The target is a putative translation regulator of the IMPACT family (UPF0029 domain) from Campylobacter. The site spans helical surfaces, the strands beside them and several loops, and the binder is an 83-residue helical minibinder.

Target sequence: MFLIDKEFNGELEIKKSKFLAFLAPYSHFHSLKAELKIKHEKSAHIVWAYRYLNDFGQIVENSSDDGEPKGSSAPAVLNTLRGADLINACCLVVRYFGGIKLGIGGLARAYGTSANTAILATSGHLIQYIKKENFCLVVPFSLISRIEHFSRTNNFSFNQNFIQNGCEFSFMLSDEQKEILSKFAKGLNLKF

Starting binder: MGFTIDQIEFQLKQQRDDWREFGFEDSLKEAKRLLKRAKRLKKRRSDSPKYKREVLRLEHEMIELMARFLRNYREEERREERR

The binder's N-terminal loop lies by target Phe2 and Leu126, its first helix runs from target Ala84 to Arg109, and its third helix from target Leu120 to Lys15. All structures and binding changes here come from a computational model of the interface, not from measurement. Each trial makes two swaps in the reference, the best binder so far, which changes only when a trial improves on it.

## Trial 1: D17E and E77K

Binder Asp17 grazes target Arg109, while binder Glu77 hydrogen-bonds to the backbone of target Lys15 near the like-charged Glu13. The predicted effect is strongly negative. No reliable binding mode emerges, so contacts cannot explain the loss.

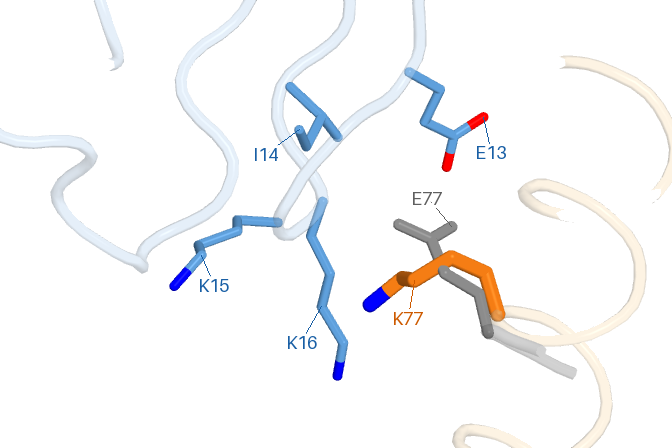
E77K, laid onto the earlier pose beside target Glu13 and Lys15, with the old side chain gray, the new one orange and target residues blue. Each close-up shows one of several predicted models, with close polar atoms joined by dashes; the description keeps to bonds found in a majority of the models.

## Trial 2: F3H and Y73F

Binder Phe3 rests against target Ile119, Leu120, Ser123 and Leu126. Binder Tyr73 lies on target Glu13 and Ile14 and hydrogen-bonds to the Lys15 backbone. The pair is computed to be highly unfavorable, and the binder's placement becomes uncertain. Polar histidine may suit the largely hydrophobic patch poorly, though the lost tyrosine hydroxyl could also matter.

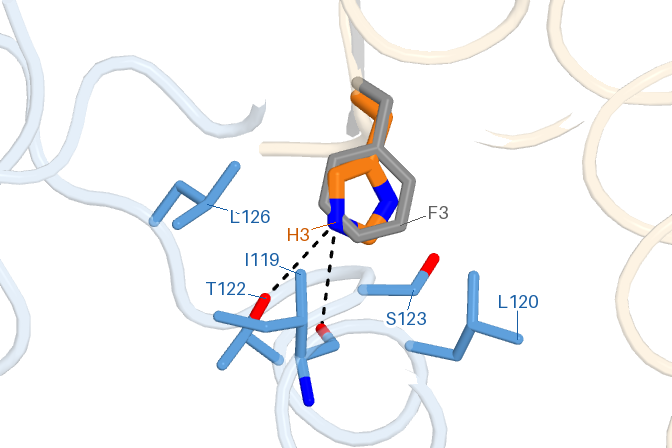
F3H beside target Ile119, Leu120 and Leu126.

## Trial 3: D17E and L70Y

Binder Asp17 skims target Arg109, and binder Leu70 lightly meets target Glu11, Leu12 and Thr117. These swaps are computed to be very unfavorable, again with no dependable pose. D17E is shared with trial 1, making it a suspect, but it is never tested alone.

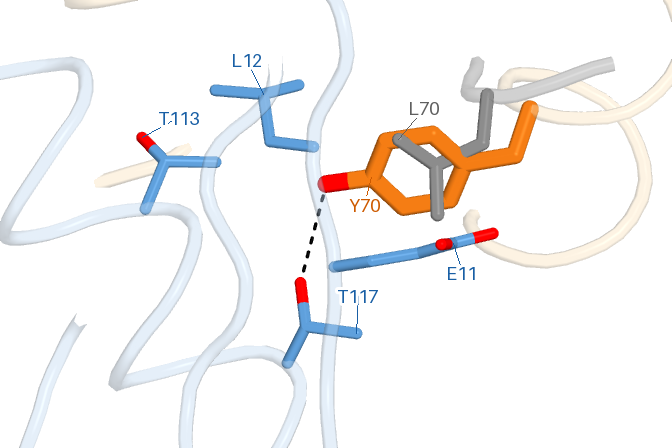
L70Y near target Glu11, Leu12 and Thr117.

## Trial 4: Q7T and Y73R

Binder Gln7 touches target Phe2 and Ala84, hydrogen-bonding to the latter's backbone, and binder Tyr73 sits along target Glu13 to Lys15. The predicted effect is large and positive, and both swaps enter the reference.

Thr7 keeps only the Ala84 contact, and Arg73 just brushes target Leu12 and Glu13. Elsewhere, binder Phe22, Phe24 and Leu70 gain contacts with target Gly106, Ile14 and Leu12, respectively, while binder Gln11 loses its hydrogen bond to target Asn116. The benefit may come from the binder settling into better nonpolar packing.

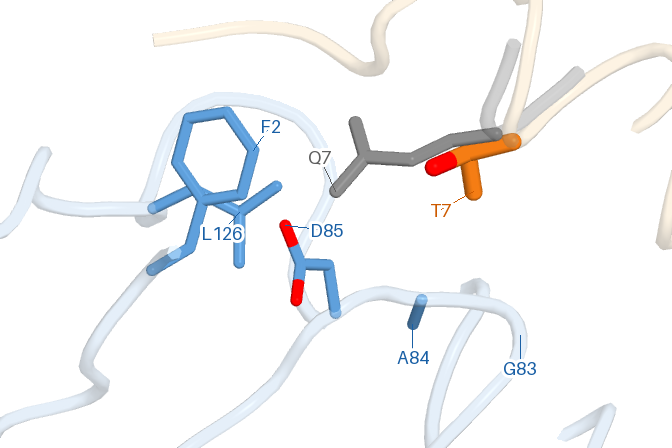
Q7T beside target Phe2, Gly83 and Ala84.

## Trial 5: M1E and F69R

Binder Met1 contacts target Phe2, Leu126 and Gln128 and forms backbone hydrogen bonds with Gly124 and Leu126. Binder Phe69 covers target Leu12. The outcome is computed to be strongly unfavorable. Glu1 keeps the backbone bonds but loses Gln128, and Arg69 finds no lasting partner. Charges probably fit poorly against these nonpolar surfaces.

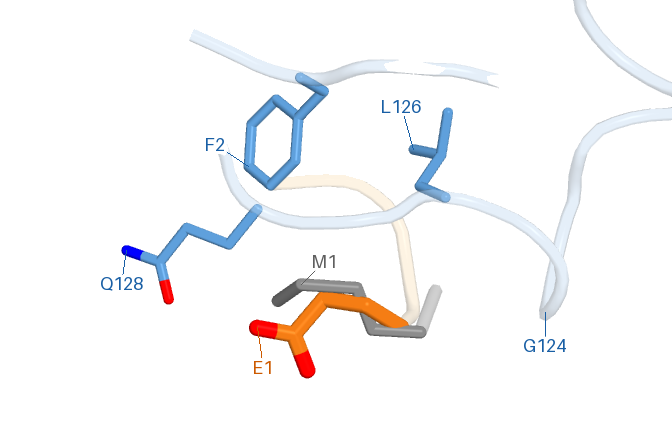
M1E near target Phe2, Leu126 and Gln128.

## Trial 6: M1F and L70K

Binder Met1 lies against target Phe2, Leu126 and Gln128, and binder Leu70 against target Leu12 and Thr117. A large negative effect is predicted. Phe1 preserves the methionine's contacts, whereas Lys70 retains only Thr117. Lost hydrophobic contact with Leu12 is a plausible cause, although the ring at position 1 may contribute.

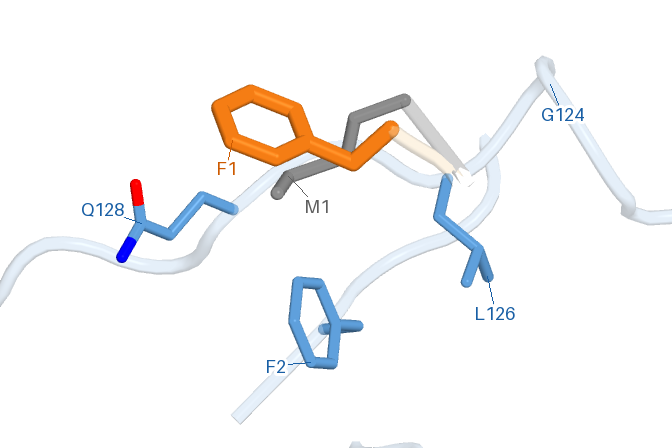
M1F near target Phe2, Gly124 and Leu126.

## Trial 7: M66L and E77D

Binder Met66 spans target Thr117 and Leu120. Binder Glu77 now runs along target Glu13 to Lys15, hydrogen-bonding to the backbone of Lys15 and Lys16. The change is computed to be markedly unfavorable. Leu66 keeps the same partners, but Asp77 loses the hydrogen bonds and stays near target Glu13. The shorter acid seems to retain the repulsion without reaching the backbone.

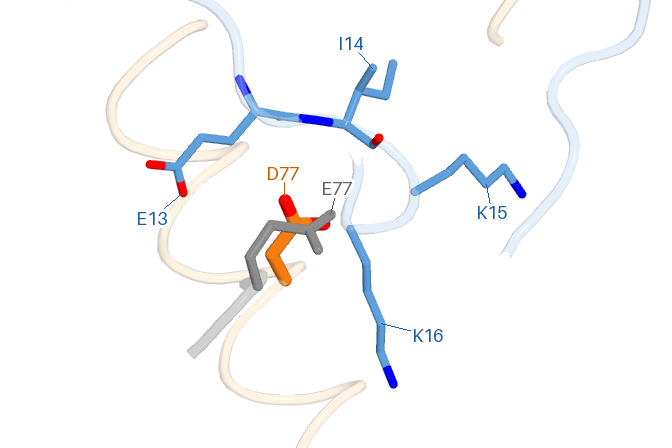
E77D beside target Glu13, Lys15 and Lys16.

## Trial 8: F10L and E59L

Binder Phe10 leans on target Asn79 and Gly83, and binder Glu59 hydrogen-bonds to target Ser123. The predicted effect is sharply negative. The binder adopts a different pose, in which neither leucine holds a contact. The ring and the hydrogen bond may both help position it.

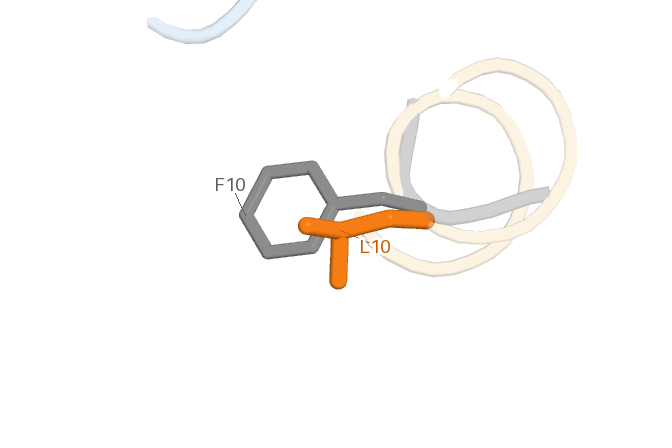
F10L, with the old binder laid onto the new pose and no target residue close enough to draw.

## Trial 9: Q15H and F22Y

Binder Gln15 hydrogen-bonds to target Thr113, and binder Phe22 nestles among target Ile14, Gly106 and Arg109. Together the swaps are computed to be unfavorable. His15 touches Thr113 and Asn116 without that bond, and Tyr22 keeps Ile14 but trades its other partners for Lys15. The added hydroxyl may displace the ring.

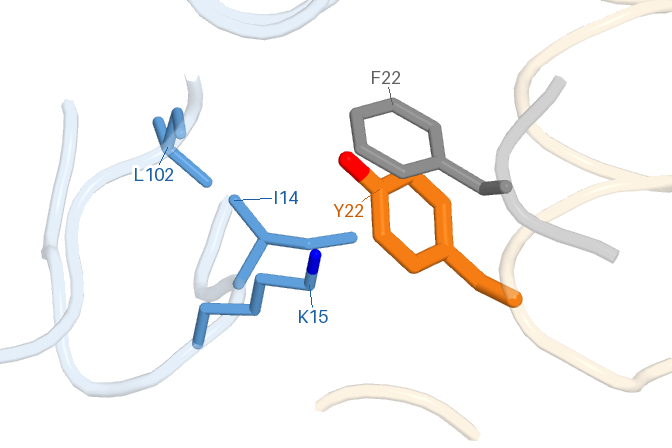
F22Y near target Ile14, Lys15 and Leu102, with the old binder laid onto the new pose.

## Trial 10: G2Q and F22N

Binder Gly2 makes glancing contact with target Gly124 and Leu126, and binder Phe22 sits among target Ile14, Gly106 and Arg109. Here the predicted effect is strongly negative. Gln2 only grazes Leu126, and Asn22 reaches Ile14 alone. A small polar side chain probably leaves the ring's space underfilled, though losing glycine's flexibility could also cost.

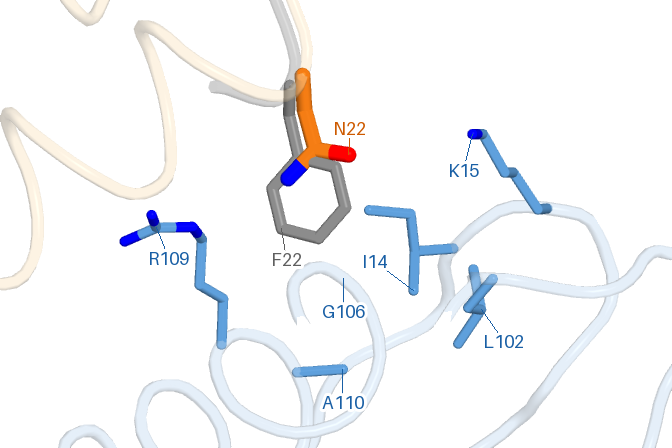
F22N among target Ile14, Gly106 and Arg109.

## Trial 11: Q15H and D18E

Binder Gln15 and Asp18 both hydrogen-bond to target Thr113, and Asp18 forms a salt bridge with target Arg109. This combination is computed to be unfavorable. His15 bonds to target Asn116 instead. Glu18 keeps Thr113, but the salt bridge passes to binder Glu21, and binder Phe22 loses Arg109. The longer acid may crowd this spot, or histidine, shared with trial 9, may be responsible.

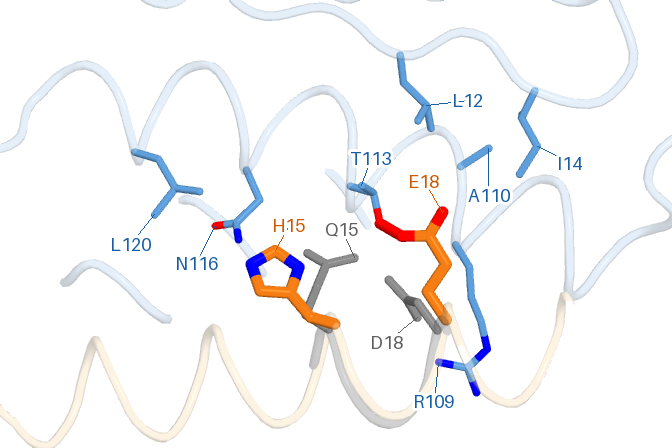
D18E and Q15H near target Arg109, Thr113 and Asn116.

## Trial 12: M1H and T7F

Binder Met1 meets target Phe2, Leu126 and Gln128, and binder Thr7 touches target Ala84. The predicted effect is negative. Phe7 extends to target Gly83, Ile119 and Leu120, but His1 loses Phe2, Gln128 and the backbone bond to Leu126. The added packing apparently does not repay a loosened N-terminus.

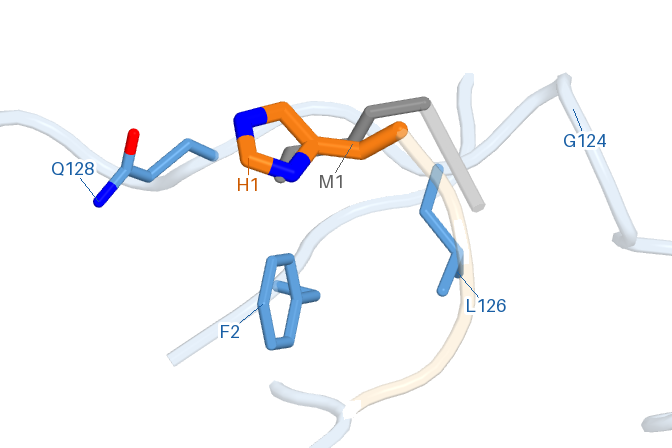
M1H near target Phe2, Gly124 and Leu126.

## Trial 13: G2H and R74Y

Binder Gly2 skirts target Gly124 and Leu126, and binder Arg74 forms a salt bridge with target Glu11. The pair is computed to be about neutral, so the reference stays. His2 hydrogen-bonds to target Ser123, while Tyr74 gives up the bridge and binder Arg78 gains one with target Glu13. Gains and losses may cancel.

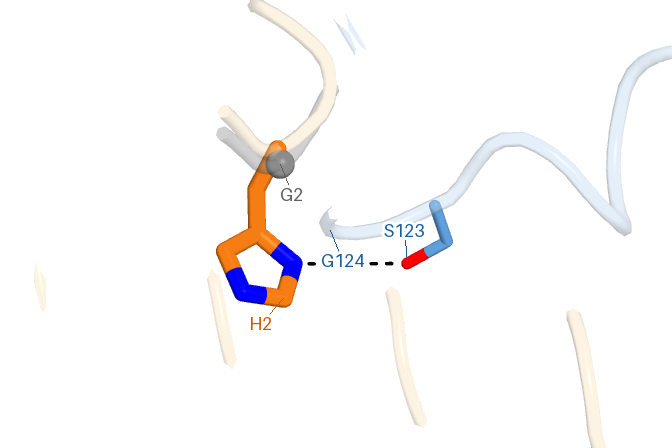
G2H beside target Ser123 and Gly124.

## Trial 14: F3L and R73M

Binder Phe3 fills the patch formed by target Ile119, Leu120, Ser123 and Leu126, and binder Arg73 brushes target Leu12 and Glu13. A negative effect is predicted. Leu3 meets the patch only loosely, suggesting that hydrophobicity without the ring's bulk is insufficient. Met73 reaches target Ile14, which binder Phe24 loses, and binder Phe22 also sheds contacts.

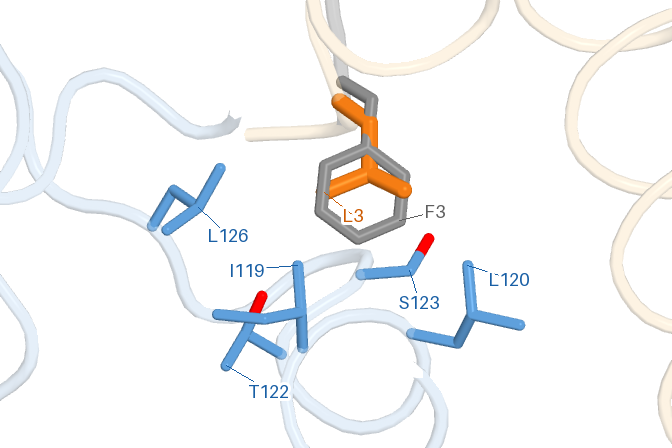
F3L against target Ile119, Leu120 and Leu126.

## Trial 15: F3A and M62L

Binder Phe3 occupies that same patch, and binder Met62 rests on target Leu120. The swaps are computed to be severely unfavorable, and the model cannot place the binder with confidence. Alanine would leave the patch largely uncovered, although Leu62 may share the cost.

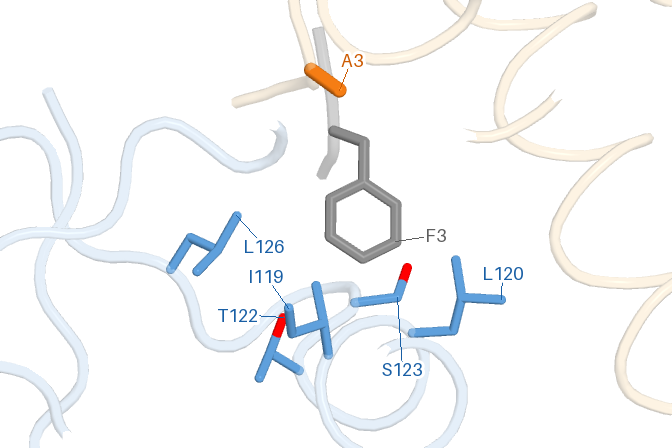
F3A facing target Ile119, Leu120 and Leu126.

## Trial 16: F24Y and M62P

Binder Phe24 contacts target Ile14, and binder Met62 contacts target Leu120. The predicted effect is large and negative. Both new residues keep only a faint touch, and binder Met66 and Leu70 leave target Thr117. Proline, which lacks a backbone NH, probably distorts the third helix.

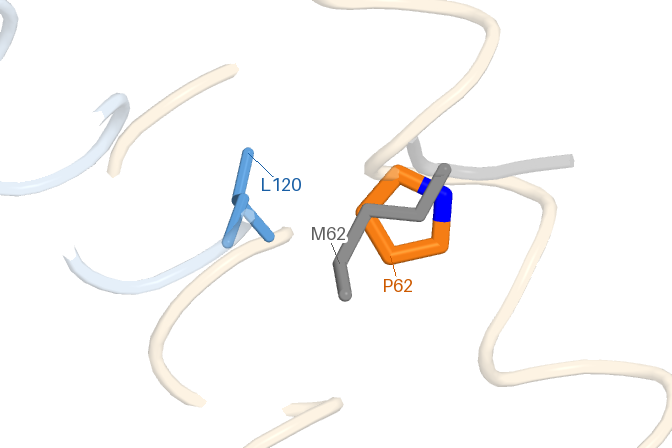
M62P beside target Leu120.

## Trial 17: Q11L and D18T

Binder Gln11 grazes target Ile119 and Leu120, while binder Asp18 pairs with target Arg109 and hydrogen-bonds to Thr113. The result is computed to be favorable, and both swaps join the reference.

Leu11 lies against target Asn116 and Ile119, with its backbone hydrogen-bonded to Asn116. Thr18 gives up the salt bridge but bonds to Thr113 and the Arg109 backbone. Binder Gln14 gains hydrogen bonds to target Thr80 and the Gly112 backbone. The first helix appears to fit more closely, though the swaps' shares cannot be separated.

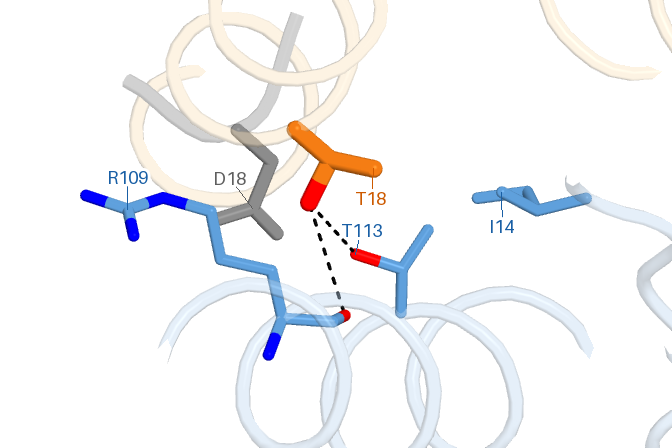
D18T beside target Arg109 and Thr113.

## Trial 18: F10H and F69L

Binder Phe10 now rests on target Thr80 and Gly83, and binder Phe69 on target Leu12. The predicted effect is essentially neutral, and neither swap is kept. His10 retains Gly83 and hydrogen-bonds to the target Asn79 backbone, perhaps offsetting Leu69's loss of Leu12.

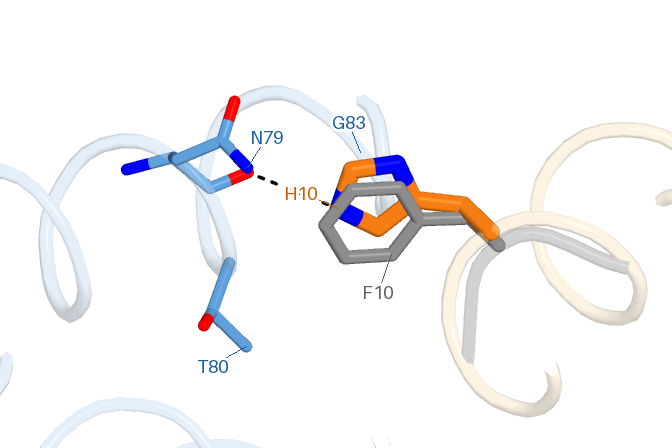
F10H near target Asn79, Thr80 and Gly83.

## What the target asks of a binder

The best design comes from trial 17. It carries Q7T, Q11L, D18T and Y73R and is predicted to bind far better than the starting binder.

Final binder: MGFTIDTIEFLLKQQRDTWREFGFEDSLKEAKRLLKRAKRLKKRRSDSPKYKREVLRLEHEMIELMARFLRNRREEERREERR

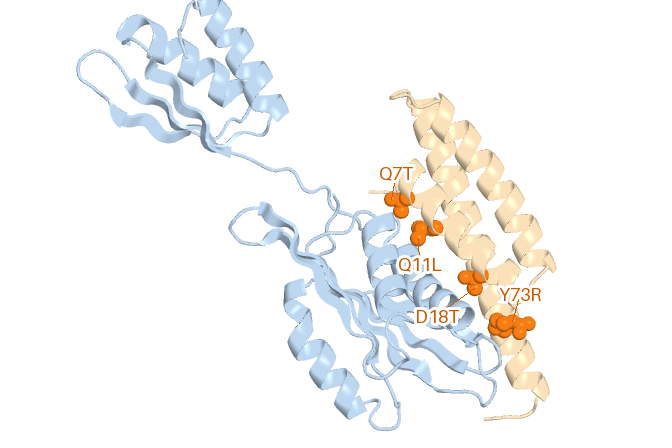
The final complex, with the target pale blue, the binder pale orange and side chains that differ from the start as orange spheres.

Because all swaps came in pairs, each preference is an inference. The predictions favor phenylalanine at binder position 3, against target Ile119, Leu120 and Leu126, and at 22, between target Ile14 and Gly106. They favor methionine at 1, with its backbone bonded to the target's loop, and nonpolar side chains at 62, 66 and 70, covering target Leu120 and Leu12.

Along the first helix, they favor compact threonines at 7 and 18, leucine at 11, a flat ring at 10, and glutamines at 14 and 15 for hydrogen bonding. On the third, they favor arginine at 73, in company with Thr7, and glutamate over aspartate or lysine at 77. The salt bridges from binder positions 18 and 74 appear replaceable.

The predictions argue against shrinking Phe3 or Phe22 or making them more polar, placing charges at binder positions 1, 69 or 70, and putting proline in the third helix.